A binder for this site on heat shock protein 15 from Alphaproteobacteria has to satisfy two kinds of chemistry at once. Strands and loops present leucine, valine and proline, which favor nonpolar company, alongside arginine and glutamate, which are costly to bury without polar partners. The binder here is a nanobody, numbered sequentially along its chain, as is the target. All structures and binding outcomes that follow are computed predictions, not measurements.

Target sequence: MQDSASQSSRPDNQHVDGQRLDKWIWCARLVKTRTLATSLVEAGKIRINGERVRKASRRVRPGDVLTGAHGGRLWVVRVIDSAERRVPPSAVAGLYENLTPGSITERIRS

Starting nanobody: QVQLVETGGGLVQPGGSLRLSCTASGFTFSNYIATWYRQAPGKQRELVAVIGPNPSQTNYTDSVRGRFTISRDNTKNMVYLQMNSLKPEDTAVYYCNVILIDSWGQGTQVTVSS

Predicted starting complex, target first:
Amino acid sequence: MQDSASQSSRPDNQHVDGQRLDKWIWCARLVKTRTLATSLVEAGKIRINGERVRKASRRVRPGDVLTGAHGGRLWVVRVIDSAERRVPPSAVAGLYENLTPGSITERIRS
Amino acid sequence: QVQLVETGGGLVQPGGSLRLSCTASGFTFSNYIATWYRQAPGKQRELVAVIGPNPSQTNYTDSVRGRFTISRDNTKNMVYLQMNSLKPEDTAVYYCNVILIDSWGQGTQVTVSS
């Protein structure tokens, strides 16, 4: 029984390893839907600390810097925290510091 | 397809200054966001500074804000990092990159030591 609740290893079994990249960028309102978030990660449109990532389940942690580009939106953010569900626009400042350069940095659209 | 070359690193005393240069070739790229990253031995690569297609649009990680200045010359396909008030913790290999492109240069070593 390899896939039962008795699995010998788990993604977060030893310590908090952060949140899945696709869920995190959706929760933080950087991408409109969870499905699009997964697709962008798998298409290699997201980087963690400069490294292109294709695994949507890749964990992000406080201090990681994410960069992304989709649909004419370019963003650079440093992870502060995570959320279990998509936050309202007023709460995104609790999830990341916006490092996007220039006027994009001053005005975040979600 | 893209080639990036970082220069200007060296050994400098604490409080000193260095100016790094990044030459990009293989494409016309004035519409790209450019970045400087650094990586110390045994550590993850970290962001230092970003600059938008409009050279006046910049941002920095907190640890370098006020000490480092990113700039670009789009007519020469170059990006720069002026580093002032250098500290031992700035010791790293510095890389420039363009967000949408996979190419990385060899980087340039900056060592701040008394």
């Amino acid at each position: 029984m390899q896939d039962s609740a008795s699995q010998s290893s788990r993604p977060d079994n030893q310590h908090v390893d952060g949140q899945r990249l696709d869920k995190w960028i959706w929760c933080a309102r950087l991408v409109k839907t969870r499905t699009l978030a997964t697709s962008l990660v798998e298409a290699g449109k997201i980087r963690i600390n400069g490294e292109r990532v294709r695994k949507a389940s890749r964990r992000v942690r406080p201090g990681d810097v994410l960069t992304g580009a989709h649909g004419g939106r370019l963003w650079v953010v440093r992870v502060i925290d995570s959320a279990e569900r998509r936050v309202p626009p007023s709460a995104v400042a609790g999830l990341y510091e916006n490092l996007t350069p220039g006027s994009i940095t001053e005005r975040i659209r979600s | 397809q893209v080639q990036l070359v970082e220069t200007g690193g060296g050994l400098v005393q604490p409080g000193g200054s260095l100016r790094l240069s990044c030459t990009a070739s293989g494409f016309t790229f004035s519409n790209y966001i450019a970045t400087w990253y650094r990586q110390a031995p045994g550590k993850q690569r970290e962001l230092v500074a970003v600059i938008g297609p409009n050279p006046s649009q910049t941002n920095y990680t907190d640890s370098v804000r006020g000490r480092f200045t990113i700039s670009r010359d789009n007519t020469k396909n170059m990006v720069y990092l002026q580093m002032n008030s250098l500290k031992p913790e700035d010791t790293a290999v510095y890389y420039c990159n363009v967000i949408l492109i996979d190419s990385w240069g060899q980087g340039t070593q900056v060592t701040v030591s008394s």

Each step mutates the nanobody and compares the result with the parent, the best design so far.

The first step changes Asn59 to Leu in CDR2, where the asparagine rests against the target's Leu99. In this variant, the predicted hold on the target is much weaker. No reliable binding pose emerges. Pairing two leucines looks reasonable, but the site may need asparagine's polar amide.

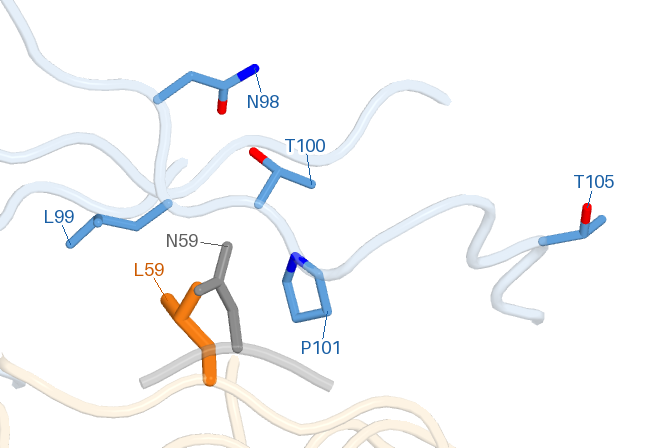
Asn59 to Leu near target Leu99 and Pro101, with the old side chain gray, the new one orange and target residues blue. Each close-up shows one of several predicted models, with close polar atoms joined by dashes; some don't hold up in repeat predictions, and the text doesn't count them.

The next step pairs Ile51 to Pro in CDR2 with Asp102 to Val in CDR3. The isoleucine grazes target Pro101, and the aspartate forms salt bridges with target Arg47 and Arg52. Per the model, the pair probably impairs recognition severely. The complex cannot be placed with confidence. Proline could distort the backbone and valine removes a useful charge, so either may be responsible.

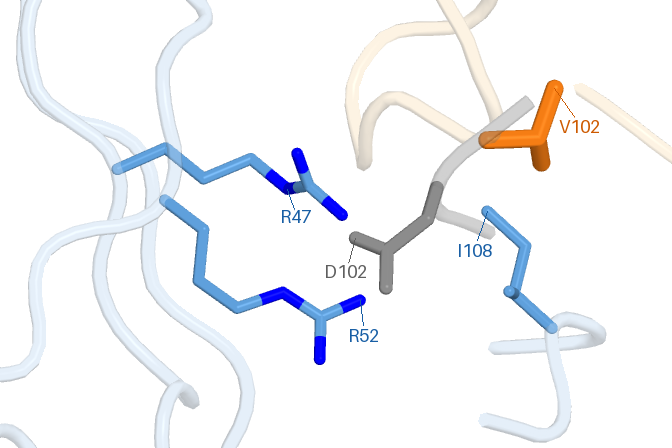
Asp102 to Val beside target Arg47 and Arg52.

Leu100 to Gly removes a CDR3 side chain that lightly brushes target Arg47, Arg52, Ala69 and Leu74. The modelled association seems to hold, and the parent stays. Glycine only skims Arg47. Binder Ile99 loses its backbone hydrogen bond to that arginine, while binder Asp62 gains a salt bridge with target Arg78, so the changes may offset each other.

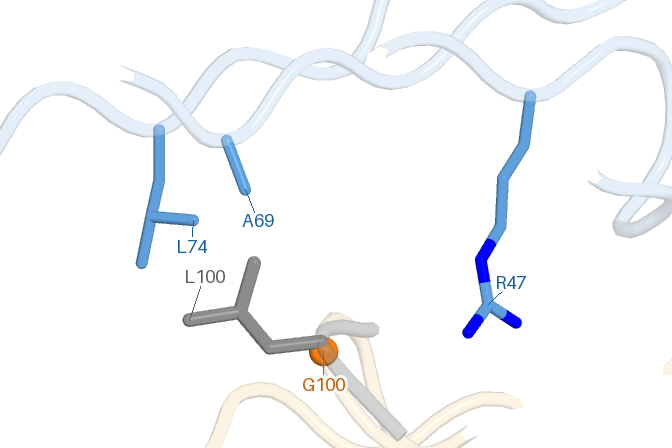
Leu100 to Gly near target Arg47, Ala69 and Leu74.

Thr58 to His in CDR2 comes together with Asn97 to Asp in CDR3. The threonine lies at the fringe of target Pro101 and Gly102, and the asparagine hydrogen-bonds to target Arg47. Predicted affinity is maintained, and neither mutation is kept. Histidine remains peripheral. Asp97 forms a salt bridge with Arg47, but binder Asp102 loses its own, suggesting that the arginine simply trades partners.

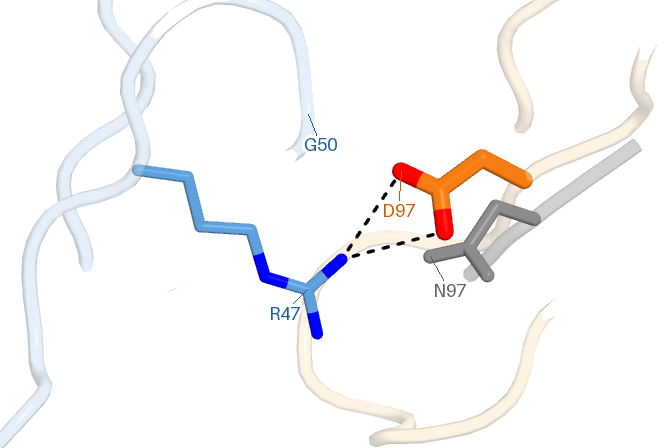
Asn97 to Asp beside target Arg47 and Gly50.

Ile101 to His alters a CDR3 residue whose backbone hydrogen-bonds to target Arg47. The computed hold on the target is stronger, and this variant becomes the parent. Histidine itself hardly meets Arg47. Instead, binder Leu100 takes up a backbone hydrogen bond to it, and binder Ile99 settles against target Leu74. The benefit probably comes from a reseating of the loop.

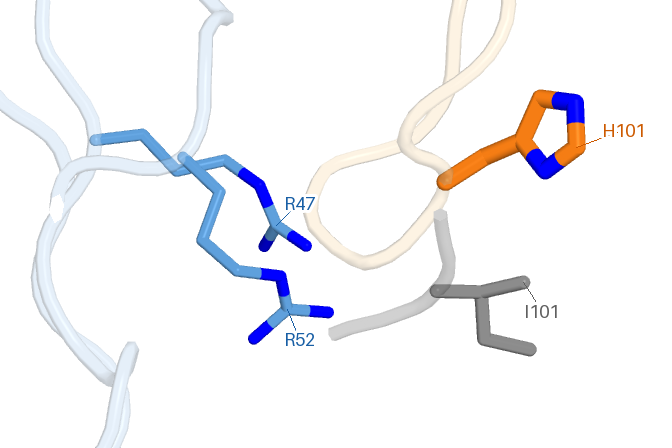
Ile101 to His near target Arg47 and Arg52.

With His101 in place, Val50 to Ala and Pro53 to Lys are made together in CDR2. The valine sits against target Pro101, while the binder's proline has no lasting contact. The model suggests that recognition suffers badly. Alanine still meets Pro101 and lysine finds no partner. Some contacts form elsewhere, but binder Tyr37 loses a hydrogen bond to the backbone of target Gly50. Reduced nonpolar bulk or a loosened loop could each be the cause.

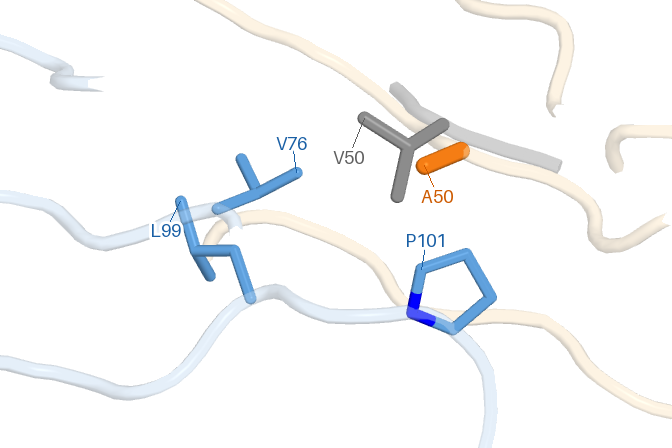
Val50 to Ala near target Val76, Leu99 and Pro101.

The following step combines Gln57 to Ser in CDR2 with Asp102 to Glu. The glutamine lies across target Pro101 and Gly102, and the aspartate bridges target Arg47 and Arg52. With these mutations, the predicted association deteriorates sharply. No dependable pose is found. Glutamate keeps the charge and extends its reach, but its effect cannot be separated from the serine's.

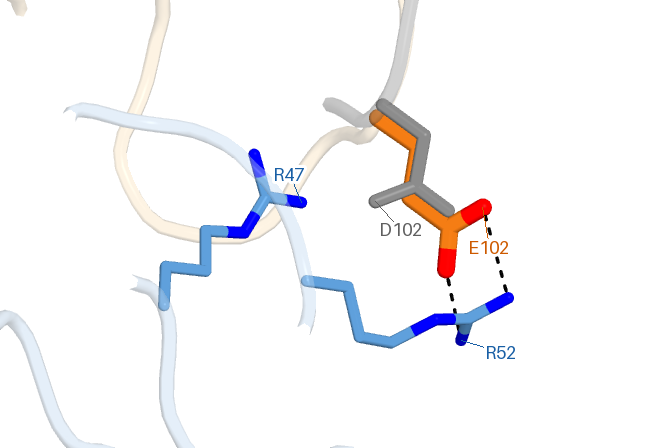
Asp102 to Glu beside target Arg47 and Arg52.

Ile33 to Tyr enlarges a CDR1 residue that nestles against target Leu74 and Pro101. Expected affinity decreases, so isoleucine stays. Tyrosine touches the same two residues, and the contacts do not explain the loss. A compact aliphatic group may simply fit better than a broad ring.

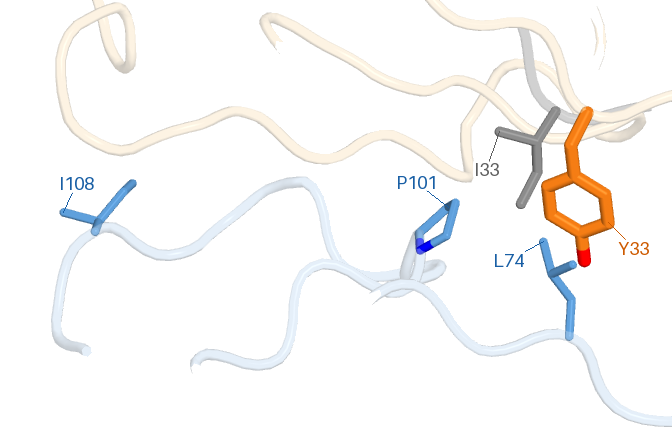
Ile33 to Tyr near target Leu74 and Pro101.

Gln57 to Ser is now made alone, shortening the side chain that covers target Pro101 and Gly102. The modelled hold is much weaker. Serine keeps Pro101 but loses Gly102, and a new backbone hydrogen bond from binder His101 to target Arg47 does not compensate. Glutamine's length appears to matter, and this mutation alone could account for the earlier loss with Glu102.

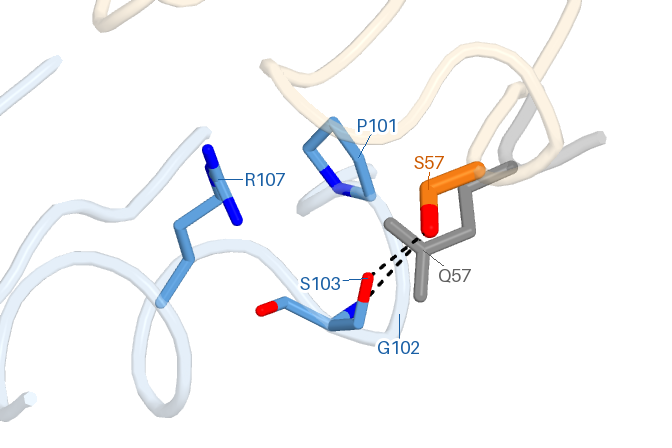
Gln57 to Ser near target Pro101, Gly102 and Ser103.

Val50 to Thr swaps a methyl for a hydroxyl in a side chain resting on target Pro101. Per the model, this probably impairs recognition greatly. Yet threonine keeps Pro101, reaches target Val76 and hydrogen-bonds to the backbone of target Leu99. More contacts need not mean better binding: the hydroxyl may give up more in hydration than it recovers in these nonpolar surroundings.

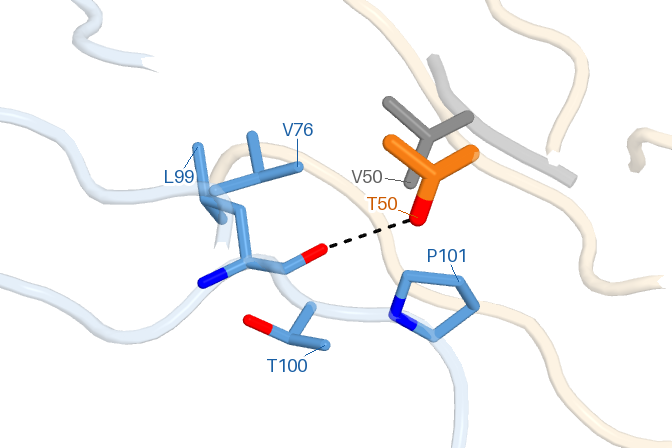
Val50 to Thr among target Val76, Leu99 and Pro101.

Gly52 to Arg puts a long, charged side chain in CDR2, where glycine only just reaches target Pro101. The computed association deteriorates markedly. The model finds no convincing pose, perhaps because arginine cannot fit so close to the target's loop.

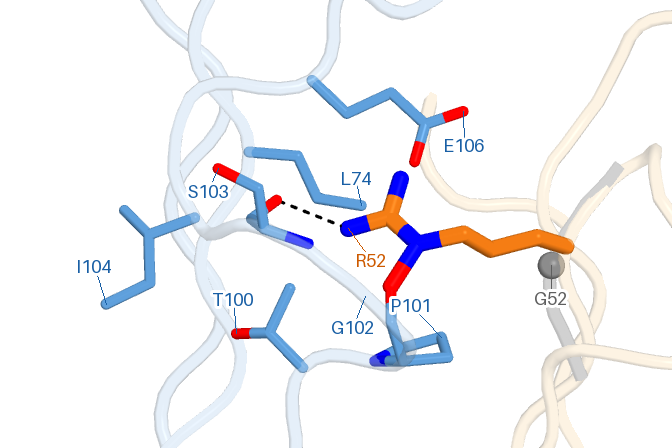
Gly52 to Arg near target Leu74, Pro101 and Glu106.

Another step joins Ala34 to Met in CDR1 with Gly52 to Ala. Ala34 has no stable contact, and the glycine grazes target Pro101. Predicted affinity increases, and both mutations pass into the new parent. Ala52 now sits against Pro101, while Met34 remains out of contact. Binder His101 gains a backbone hydrogen bond to target Arg47, and binder Tyr37 loses its bond to target Gly50. A methyl may fill a small gap, or methionine may support the fold, but neither is tested alone.

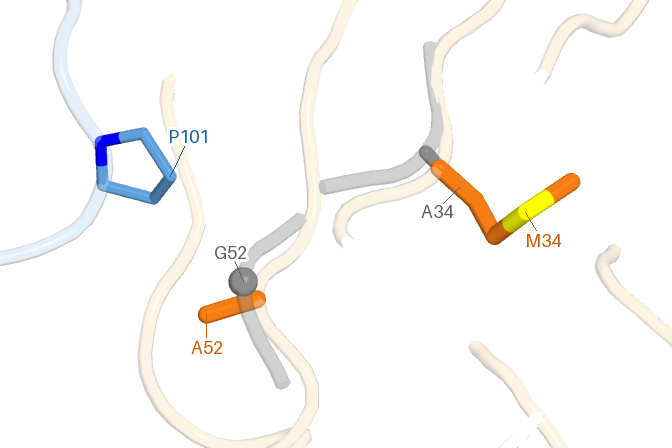
Gly52 to Ala, made with Ala34 to Met, near target Pro101.

Gln57 to Ser returns in this parent, where the glutamine rests on target Gly102. The predicted hold is weaker. Serine touches target Pro101 and hydrogen-bonds to its backbone, but binder Leu100 slips off target Arg47. The shorter side chain may shift the way the whole binder sits.

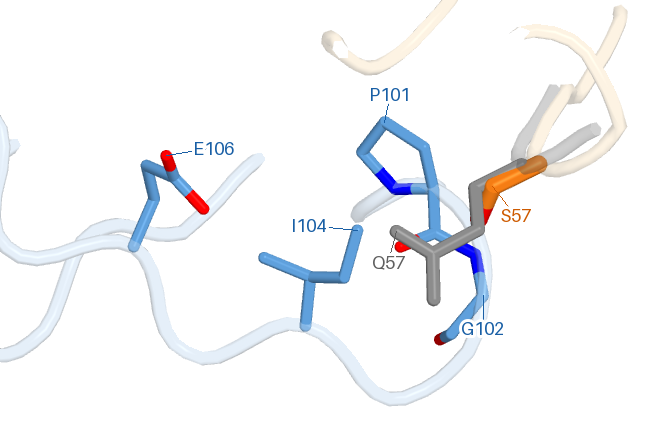
Gln57 to Ser near target Pro101 and Gly102.

Pro53 to Thr changes a CDR2 residue with no persistent target contact. The model indicates that recognition is probably impaired. Threonine also makes no steady contact, but binder Ile33 parts from target Pro101. Proline's rigid ring may help position the neighboring binding residues.

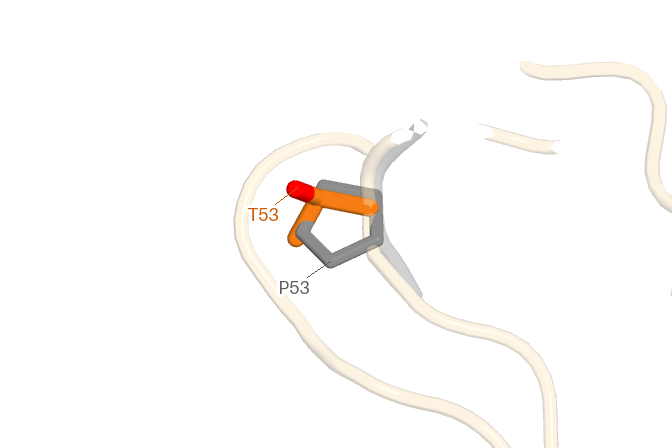
Pro53 to Thr, with no target residue close enough to be drawn.

Pro53 to Thr and Gln57 to Ser are then combined, replacing the noncontacting proline and the glutamine on target Gly102. The modelled association deteriorates greatly. Serine hydrogen-bonds to the Gly102 backbone, threonine finds no partner, and binder Leu100 again leaves target Arg47. The two separate penalties appear to accumulate.

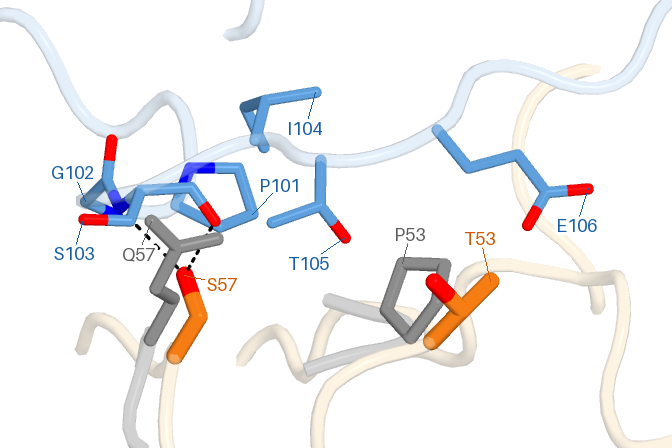
Gln57 to Ser, made with Pro53 to Thr, near target Pro101, Gly102 and Ser103.

Asn54 to Asp, at a CDR2 position with no regular contact, accompanies Gln57 to Ser, which again removes the glutamine from target Gly102. Expected affinity decreases. Aspartate stays unpaired, serine bonds to the backbone of target Pro101, and binder Leu100 loses its packing against target Arg47. This resembles serine alone, so the added charge offers no evident rescue.

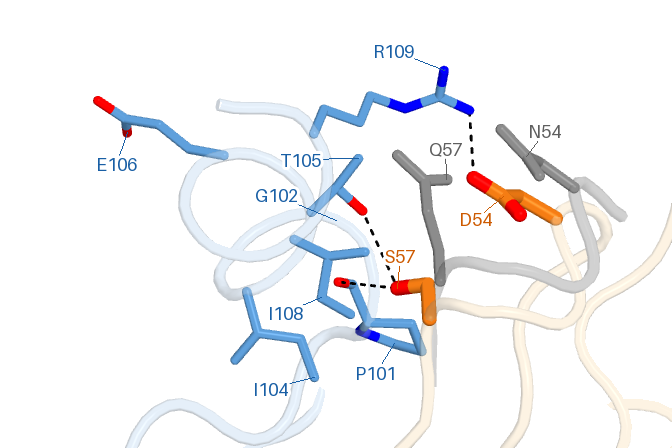
Gln57 to Ser, made with Asn54 to Asp, near target Pro101, Gly102 and Glu106.

The best design overall carries Ala34 to Met, Gly52 to Ala and Ile101 to His. It is predicted to bind far better than the starting nanobody, with moderate confidence in the modelled interface.

Final nanobody: QVQLVETGGGLVQPGGSLRLSCTASGFTFSNYIMTWYRQAPGKQRELVAVIAPNPSQTNYTDSVRGRFTISRDNTKNMVYLQMNSLKPEDTAVYYCNVILHDSWGQGTQVTVSS

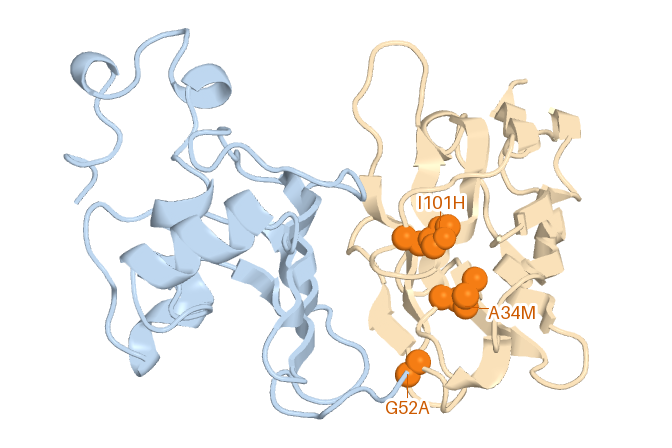
The final complex, with the target pale blue, the binder pale orange and the side chains that differ from the start as orange spheres.

The predictions favor compact, nonpolar side chains around the target's Pro101: the binder's Ile33, Val50 and Ala52, the last introduced together with Met34. Along the same target loop, they favor the reach of binder Gln57 at Gly102 and the amide of binder Asn59 at Leu99, with binder Pro53 probably holding CDR2 in shape.

At the target's arginines, the favored design uses binder Asp102 to bridge Arg47 and Arg52, while the backbones of binder Leu100 and His101 hydrogen-bond to Arg47. Binder Ile99 and Leu100 cover target Thr67 and Leu74. The framework completes the interface, with Tyr37 and Trp104 on target Gly50, Leu47 on target Val65, and Arg65 paired with target Glu97.

In the binder, the predictions argue against tyrosine at 33, threonine at 50 or 53, arginine at 52, serine at 57 and leucine at 59. At this site, an extra hydrogen bond is not expected to repay the loss of a well-fitting side chain.